The target is a PaaI family thioesterase from Prevotella.

Target sequence: MRKISNPFEGKQGYNCFGCCKDNPIGAHMDFYEDGDDIVSFWKPDGNYQGWVNVLHGGIQATLMDEIAGWVVFRKLQLMGVTSKLEVKYKQPVLTTELQLTLRGRILKQVRNLVTIGVTLENSHGEICTEAMALYYLFDEKKSKENGFVGCHLEGDEILL

Starting minibinder sequence: GEEVLRQADQAIERLRQADKDAYERFAPYLTVLKRYLRENGMGNPALLRDARALFDRFNSAPREELAGVAEAPENKARLRDLKKRARDQ

Backbone model:
Amino acid sequence: MRKISNPFEGKQGYNCFGCCKDNPIGAHMDFYEDGDDIVSFWKPDGNYQGWVNVLHGGIQATLMDEIAGWVVFRKLQLMGVTSKLEVKYKQPVLTTELQLTLRGRILKQVRNLVTIGVTLENSHGEICTEAMALYYLFDEKKSKENGFVGCHLEGDEILL
Amino acid sequence: GEEVLRQADQAIERLRQADKDAYERFAPYLTVLKRYLRENGMGNPALLRDARALFDRFNSAPREELAGVAEAPENKARLRDLKKRARDQ
Repeated sequence: MRKISNPFEGKQGYNCFGCCKDNPIGAHMDFYEDGDDIVSFWKPDGNYQGWVNVLHGGIQATLMDEIAGWVVFRKLQLMGVTSKLEVKYKQPVLTTELQLTLRGRILKQVRNLVTIGVTLENSHGEICTEAMALYYLFDEKKSKENGFVGCHLEGDEILL
Repeated sequence: GEEVLRQADQAIERLRQADKDAYERFAPYLTVLKRYLRENGMGNPALLRDARALFDRFNSAPREELAGVAEAPENKARLRDLKKRARDQ
């Protein structure tokens, strides 16, 4: 699978909790493309706990919302906003996990509304949490006004 | 008009089934071209004809040749040209 370049890097005011590497309290997520899926590998630690040694459900939701946005950036080449995020917590996620795997893909699109499915797996390959995000897509003009310059694979020729 | 949009969808799906790397690399840009054609291009017969021709190269080629169709410099140039023309409508 190939790494996705961060199109927001270096932009004035950019400090996203999910993906900005310079945010000192951020999750610092990287994203990869794997066919229909966008993938992120993430290592938790105790700073993100809810109950002792348990990854806070709100942190899980934040990671899942972030990857849903990256599905839109990469697959649709637009920005948008989350209209609804529905999260189902199936089993606890420990803050001691060596690595979590998040996967997102488009499930459905009707005009400017897109539904994105997201899973979160622990280091044993078990799906611990699922989410469904309903995204309202900006058009291309509004996406550019919000700083979007395109979302490309690392090292690729830009065709647009 | 709407036939070209169905051809775009078919081209993307054929690429998806034929070659994962080519699909990942090129599908987003075919999606952008489809969107520009839908939004700006329906009143331009020459643009629609040329877009159909590009999509037909994907839709008529054997599955094993689809990555080569996508990577071909002339088809990348066609994609770039069509996107610019559709945007400038």

All structures and binding effects described here were predicted by computation, and none was measured.

The first step, Tyr23→His + Thr31→Val, was predicted to weaken binding greatly. In the binder's second helix, Tyr23 had rested against target Gly35 and hydrogen-bonded to target Asp36, whereas the shorter histidine kept no lasting contact. Position 31 only grazed the target as either threonine or valine. A new hydrogen bond from binder Tyr29 to the backbone of target Glu157 did not compensate. The lost tyrosine contacts were the likelier cause, though the substitutions were not tested separately.

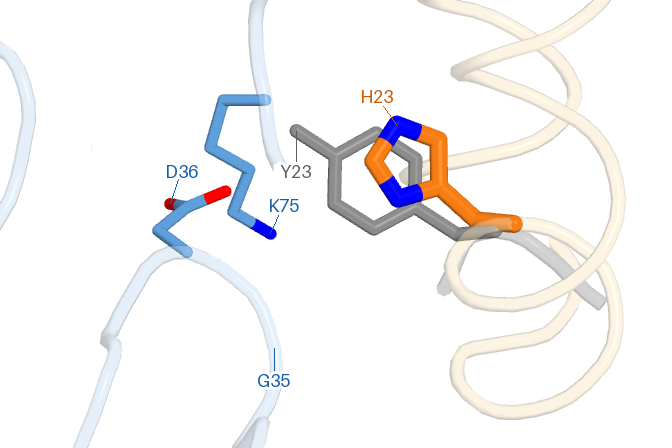
Tyr23→His beside target Gly35, Asp36 and Lys75, with the old side chain in gray, the new one in orange and target residues in blue. Throughout, dashed lines are the polar contacts of just the one model drawn; the description keeps to bonds found in a majority of the models.

Arg63→Leu + Glu64→Ser, made on the starting design, gave a predicted gain and became the reference, the best design so far and the base for further substitutions. Both positions lay in the binder's fourth helix and had no steady contact with the target before or after. At the interface, binder Pro28 lost its packing against target Gln77. The contacts did not explain the gain, although an indirect effect through the binder's fold was possible.

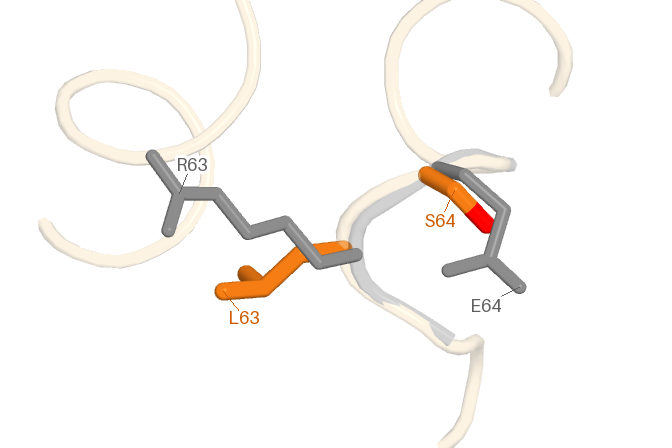
Arg63→Leu + Glu64→Ser, with no target residue near enough to be drawn.

With Arg35→Gln + Lys76→Arg, predicted binding was far weaker, and the binder could no longer be placed reliably on the target. Arg35, in the second helix, had hydrogen-bonded to the backbone of target Leu76, lain against target Leu78 and formed a salt bridge with target Glu140. Lys76, in the fifth helix, had touched target Leu159. Glutamine gave up both reach and charge while the other substitution kept its charge, which pointed to position 35 without proving it responsible.

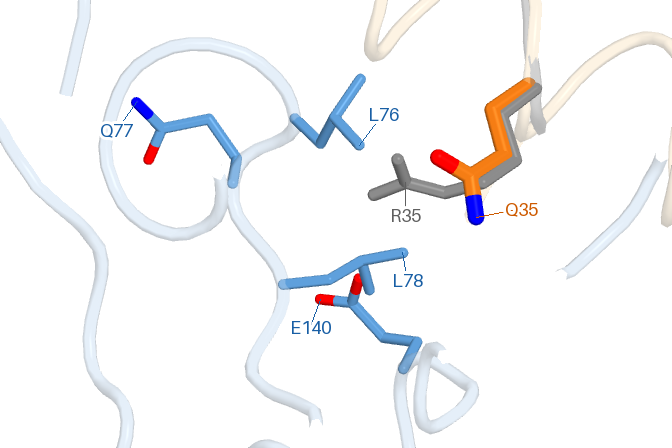
Arg35→Gln, with the variant laid onto the earlier design's pose, near target Leu76, Gln77, Leu78 and Glu140.

Glu24→Gln + Tyr29→His produced a large predicted loss, with no dependable binding mode. Both residues sat in the second helix. Glu24 had packed against target Glu33 and Gly35, hydrogen-bonded to the Gly35 backbone and used its own backbone to bond with target Arg74. Tyr29 had hydrogen-bonded to target Arg74 and His152 while lying against Gln77, His152 and Leu159. Glutamine removed a negative charge close to target Glu33 and Asp34, but any benefit was outweighed, perhaps because histidine could not span the tyrosine's site.

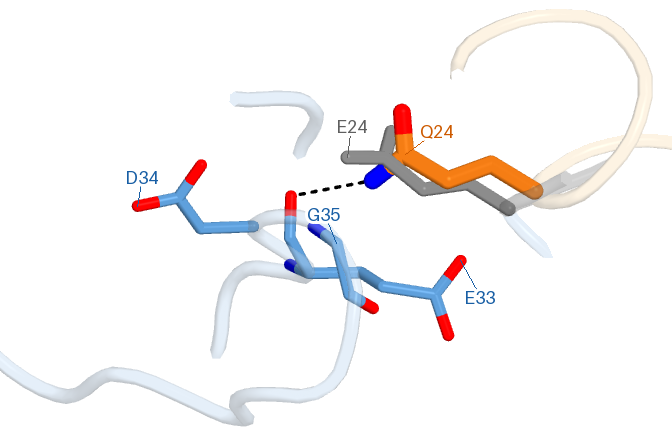
Glu24→Gln near target Glu33, Asp34 and Gly35.

For Arg35→Gln alone, the predicted effect was strongly negative, and the binder's placement was again uncertain. This substitution was therefore enough to account for the earlier paired loss, leaving the effect of Lys76→Arg unknown. Glutamine can still donate hydrogen bonds, but it probably could not match the way arginine's long, charged side chain lay along target Leu78 while engaging both the Leu76 backbone and Glu140.

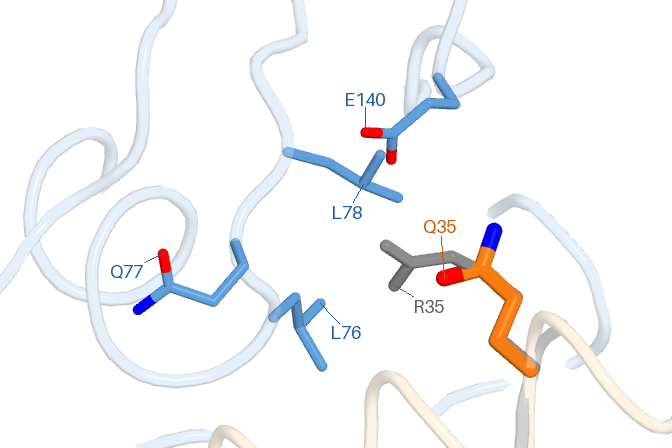
Arg35→Gln on its own, laid onto the earlier design's pose, with target Leu76, Gln77, Leu78 and Glu140.

The Arg25→Val variant was predicted to bind much worse and had no well-defined position on the target. Arg25, in the second helix, had packed against target Asp156 and formed a salt bridge with it, despite lying near the positive charge of target Arg2. Valine is short, uncharged and less suited to a helix. The result suggested that reaching the acidic residue mattered more than relieving the nearby repulsion.

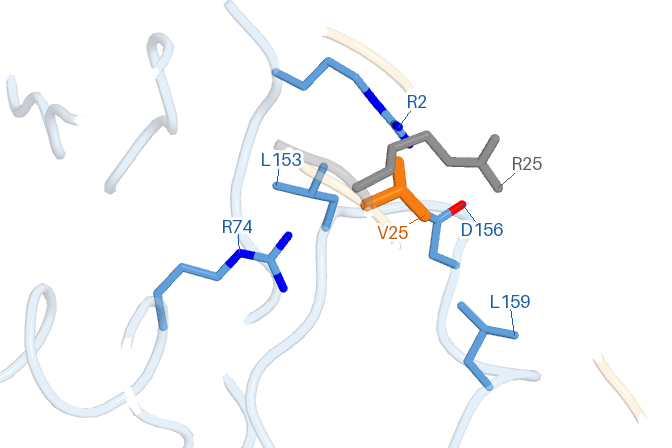
Arg25→Val among target Arg2, Arg74, Leu153, Asp156 and Leu159.

Glu24→Leu + Tyr29→Asp was predicted to weaken binding sharply, leaving no credible model of the complex. Leucine could not reproduce the side-chain hydrogen bond from binder Glu24 to the backbone of target Gly35. Aspartate removed the ring that had lain against target His152 and Leu159, and it added negative charge near the target's acidic C-terminal tail. Either change could have caused the loss.

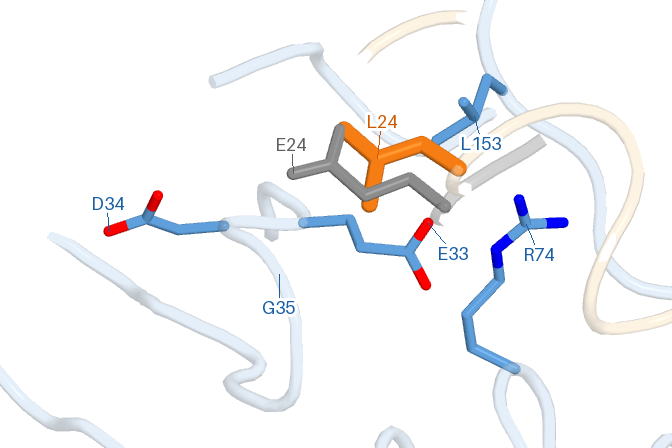
Glu24→Leu with target Glu33, Asp34, Gly35, Arg74 and Leu153.

Predicted binding was weaker with Arg25→Gln + Phe26→Trp, though this variant kept a recognizable interface. Gln25 only brushed target Asp156 and Leu159, and the salt bridge was gone. The bulkier Trp26 did not retain the packing of Phe26 against target Leu159, while binder Pro28 regained contact with target Gln77. The loss was milder than with valine at 25, possibly because a long polar side chain was a closer substitute for arginine, but the accompanying tryptophan clouded that comparison.

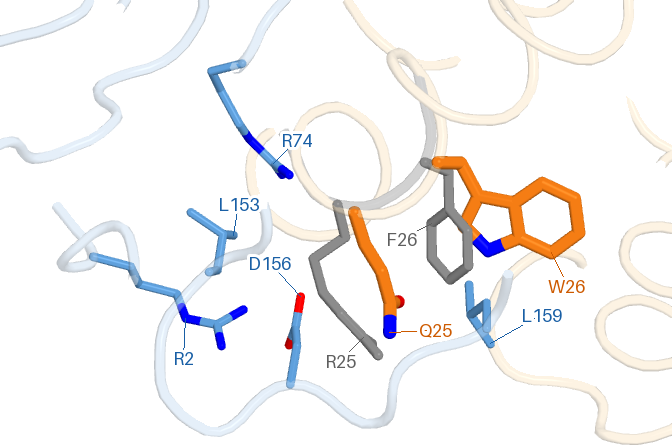
Arg25→Gln + Phe26→Trp near target Arg2, Arg74, Leu153, Asp156 and Leu159.

The predicted effect of Phe58→Tyr was negative. This position, in the binder's third helix, made no sustained contact with the target in either form, so the interface offered no explanation. The added hydroxyl may have been poorly accommodated within the binder's own helical packing.

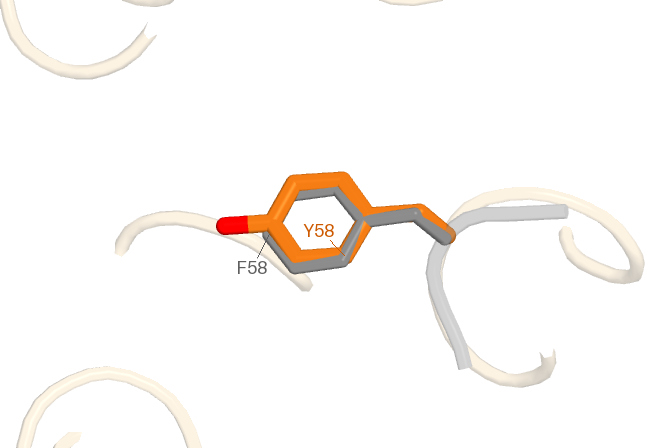
Phe58→Tyr, with no target residue close enough to appear.

Glu24→Asp + Phe26→Val led to a large predicted loss, and no trustworthy binding mode remained. Aspartate kept the negative charge near target Glu33 and Asp34 but shortened the side chain that had reached the backbone of target Gly35. Valine offered much less surface than phenylalanine for target Leu159. Both also favor helices less than the residues they replaced, so lost contacts and a less stable second helix were both plausible causes.

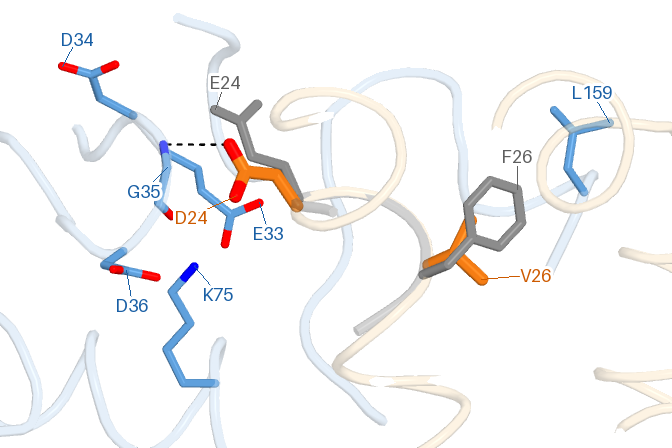
Glu24→Asp + Phe26→Val with target Glu33, Asp34, Gly35, Asp36, Lys75 and Leu159.

Lys83→Ala + Arg87→Tyr was predicted to strengthen binding and was carried forward as the new reference. In the fifth helix, Lys83 had scarcely reached target Leu159, whereas alanine packed against target Leu160. Arg87 had sat near the like charge of target Lys144, and tyrosine instead lay against that lysine and hydrogen-bonded to it. Binder Tyr29 exchanged its bond to target Arg74 for bonds to the backbone of target Glu157 and Leu159, and binder Pro28 returned to target Gln77. Reduced repulsion and a closer fit to the tail may both have helped, but neither substitution was isolated.

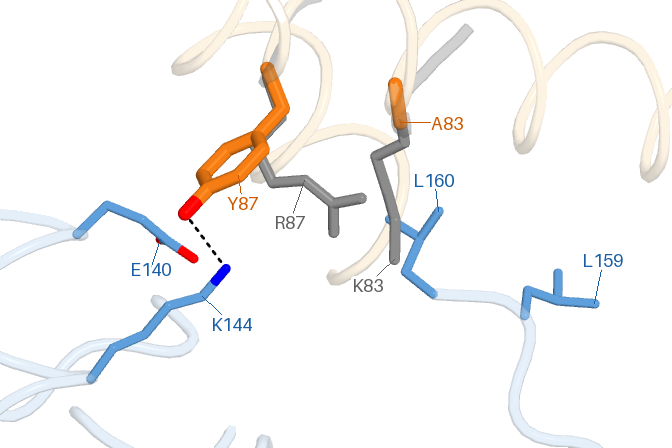
Lys83→Ala + Arg87→Tyr beside target Glu140, Lys144, Leu159 and Leu160.

On this reference, Glu24→Gln + Tyr29→Leu was predicted to bind far worse, and its docking was unreliable. Binder Tyr29 had been packing against target His152, Leu159 and Leu160 and hydrogen-bonding to His152 and the tail's backbone. Leucine offered hydrophobic surface but no hydroxyl. As with histidine and aspartate, this was consistent with a need for the full tyrosine, but position 24 had changed alongside it each time.

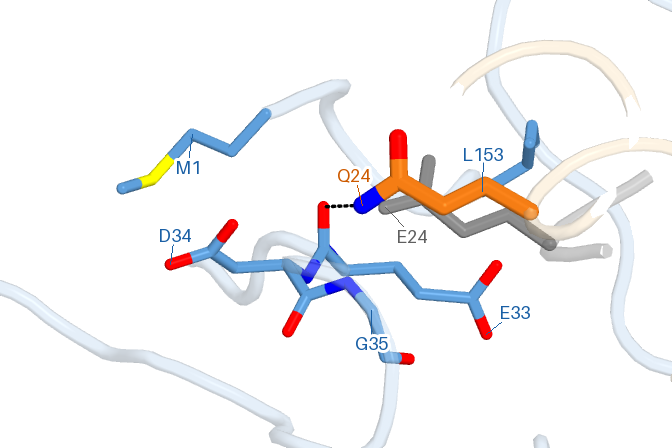
Glu24→Gln near target Met1, Glu33, Asp34, Gly35 and Leu153.

Lys20→Arg caused a large predicted loss despite preserving the charge. At this position in the second helix, arginine kept the packing and salt bridge with target Asp34 but lost lysine's contact with target Gly35. Binder Arg16 also stopped packing against target Asp36, and binder Tyr87 lost its hydrogen bond to target Lys144. The broader guanidinium group may have shifted the binder's seating, although these modest changes did not fully explain so large an effect.

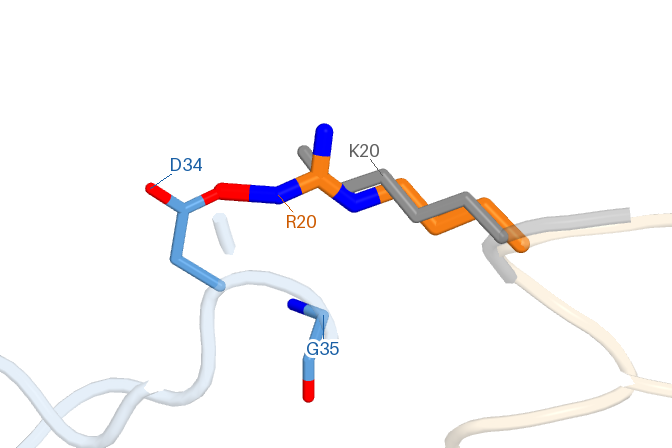
Lys20→Arg beside target Asp34 and Gly35.

Arg80→His was predicted to weaken binding severely, and the complex had no convincing arrangement. From the fifth helix, Arg80 had formed a salt bridge with target Glu157, hydrogen-bonded to the backbone of target Leu159 and packed against that leucine. Histidine, shorter and mostly neutral, probably could not hold both the charged group and the backbone of the target's tail.

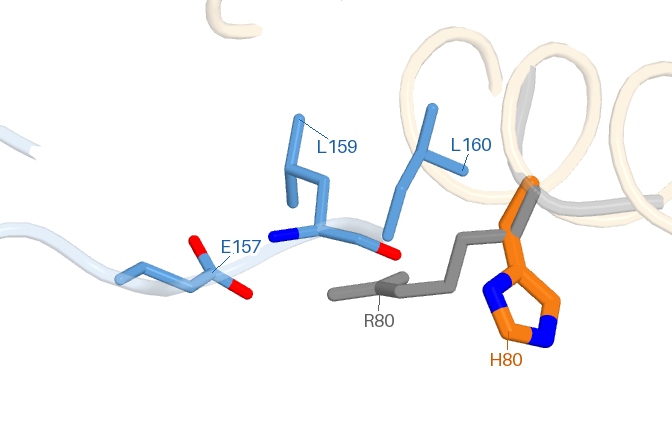
Arg80→His, laid onto the earlier design's pose, with target Glu157, Leu159 and Leu160.

For Lys20→Ile + Tyr36→Met, predicted binding was much weaker and the binder's position was left unresolved. Isoleucine removed the charge that had paired with target Asp34. Methionine, farther along the second helix, removed the tyrosine that had packed against and hydrogen-bonded to target Glu140. Each put a nonpolar side chain opposite an acidic residue, a likely mismatch, but their shares of the loss could not be separated.

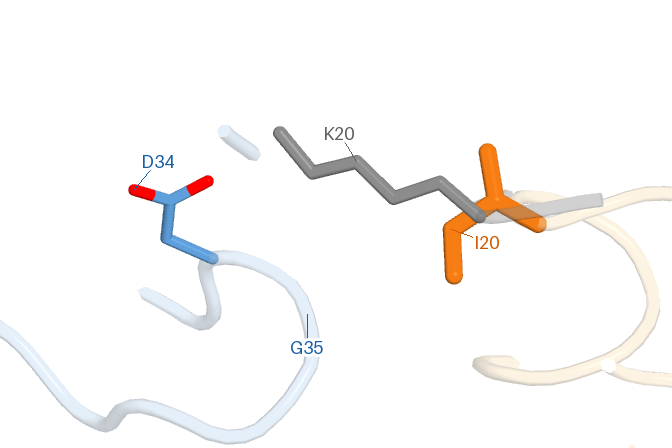
Lys20→Ile next to target Asp34 and Gly35.

The predicted effect of Arg80→Leu + Ala83→Tyr was strongly negative. Leu80 packed against target Leu160 but lacked arginine's salt bridge to target Glu157 and its bond to the Leu159 backbone. Tyr83 gave up alanine's contact with target Leu160 and only skimmed target Gln77, Gly150 and His152. Elsewhere, binder Tyr87 gained contacts, but binder Arg16, Lys20 and Tyr29 lost some, and binder Glu39 approached the like-charged target Glu140. As with histidine at 80, losing the arginine probably hurt, and the bulk at 83 may have added to the disruption.

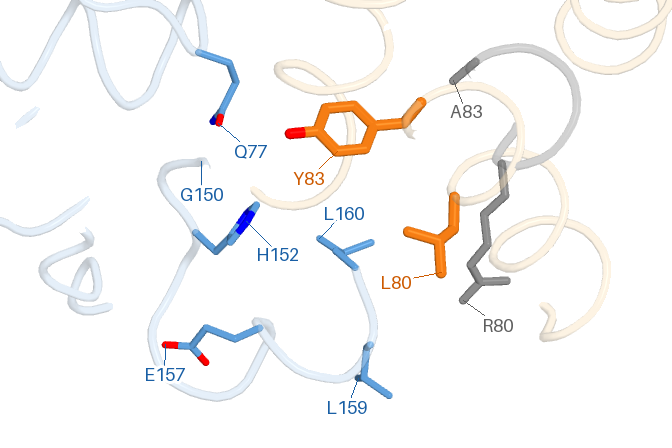
Arg80→Leu + Ala83→Tyr among target Gln77, Gly150, His152, Glu157, Leu159 and Leu160.

Arg25→Glu + Thr31→Ser gave a large predicted loss with no reliable placement of the binder. Glutamate might have suited target Arg2, but it replaced the salt bridge to target Asp156 with a likely repulsion. Binder Thr31 had made only glancing contact with target Lys75. The charge reversal was thus the more probable cause, in line with the valine and glutamine variants, which also lacked the positive charge at 25.

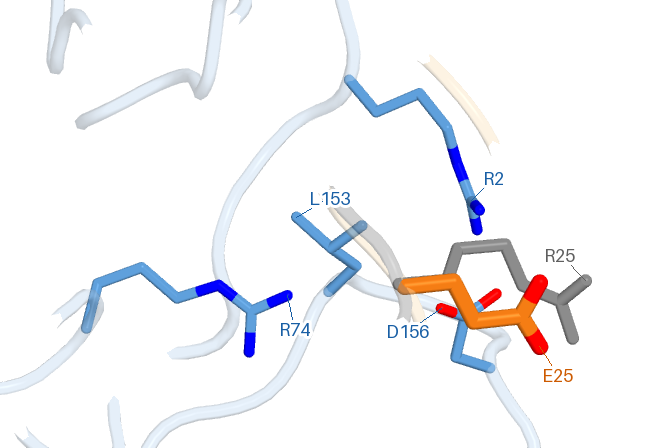
Arg25→Glu, laid onto the earlier design's pose, near target Arg2, Arg74, Leu153 and Asp156.

Tyr36→Arg was predicted to bind better and became the reference. Where tyrosine had offered target Glu140 packing and a hydrogen bond, arginine formed a salt bridge, though it also came near the like charge of target Lys144. Binder Arg35 gave up its own bridge to Glu140 and a bond to the backbone of target Gln77. Binder Tyr87 gained packing against Glu140 and lost its hydrogen bond to Lys144. The gain suggested that position 36 was well placed to supply the positive partner for Glu140.

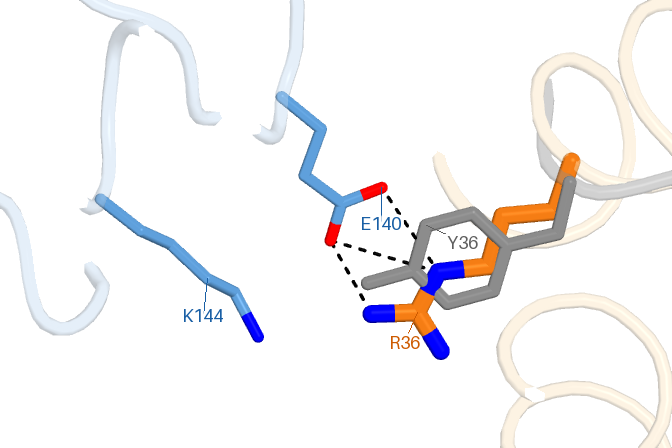
Tyr36→Arg beside target Glu140 and Lys144.

That design was the best overall, with a confidently modelled interface and far stronger predicted binding than the start. It carried Tyr36→Arg + Arg63→Leu + Glu64→Ser + Lys83→Ala + Arg87→Tyr.

Final sequence: GEEVLRQADQAIERLRQADKDAYERFAPYLTVLKRRLRENGMGNPALLRDARALFDRFNSAPLSELAGVAEAPENKARLRDLAKRAYDQ

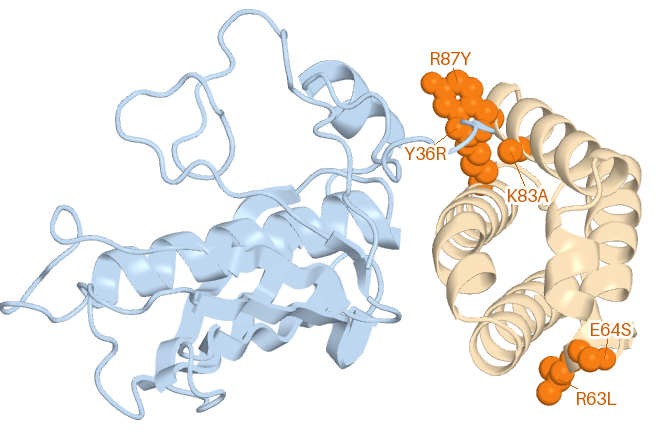
The whole final complex, with the target in pale blue, the binder in pale orange and side chains that differ from the start as orange spheres.

The predictions favored a binder whose second and fifth helices met the target's acidic residues with long, positive side chains. Single substitutions supported binder Lys20 at target Asp34, Arg25 at Asp156, Arg36 at Glu140 and Arg80 at Glu157. They also supported binder Arg35, which in the final model lay against target Leu78 and bonded to the Leu76 backbone. Binder Arg16 and Lys76 paired with target Asp36 and Glu157, though their contributions were never isolated.

Around the target's tail, the predictions favored binder Phe26 against Leu159, Tyr29 for both packing and hydrogen bonds, and a small Ala83 against Leu160. Opposite target Lys144, they favored a neutral aromatic residue at binder position 87. Binder Tyr23 and Glu24 appeared worth keeping at the target's Gly35–Asp36 loop. All of these preferences came from paired substitutions and were less certain, as was the unexplained benefit of binder Leu63 and Ser64.

The predictions disfavored shortening or neutralizing the key arginines, and even a charge-preserving swap at binder Lys20. Removing the like charges at binder Glu24 or Arg25 never gave a predicted gain in the variants tried. Away from the interface, they also disfavored adding a hydroxyl to binder Phe58.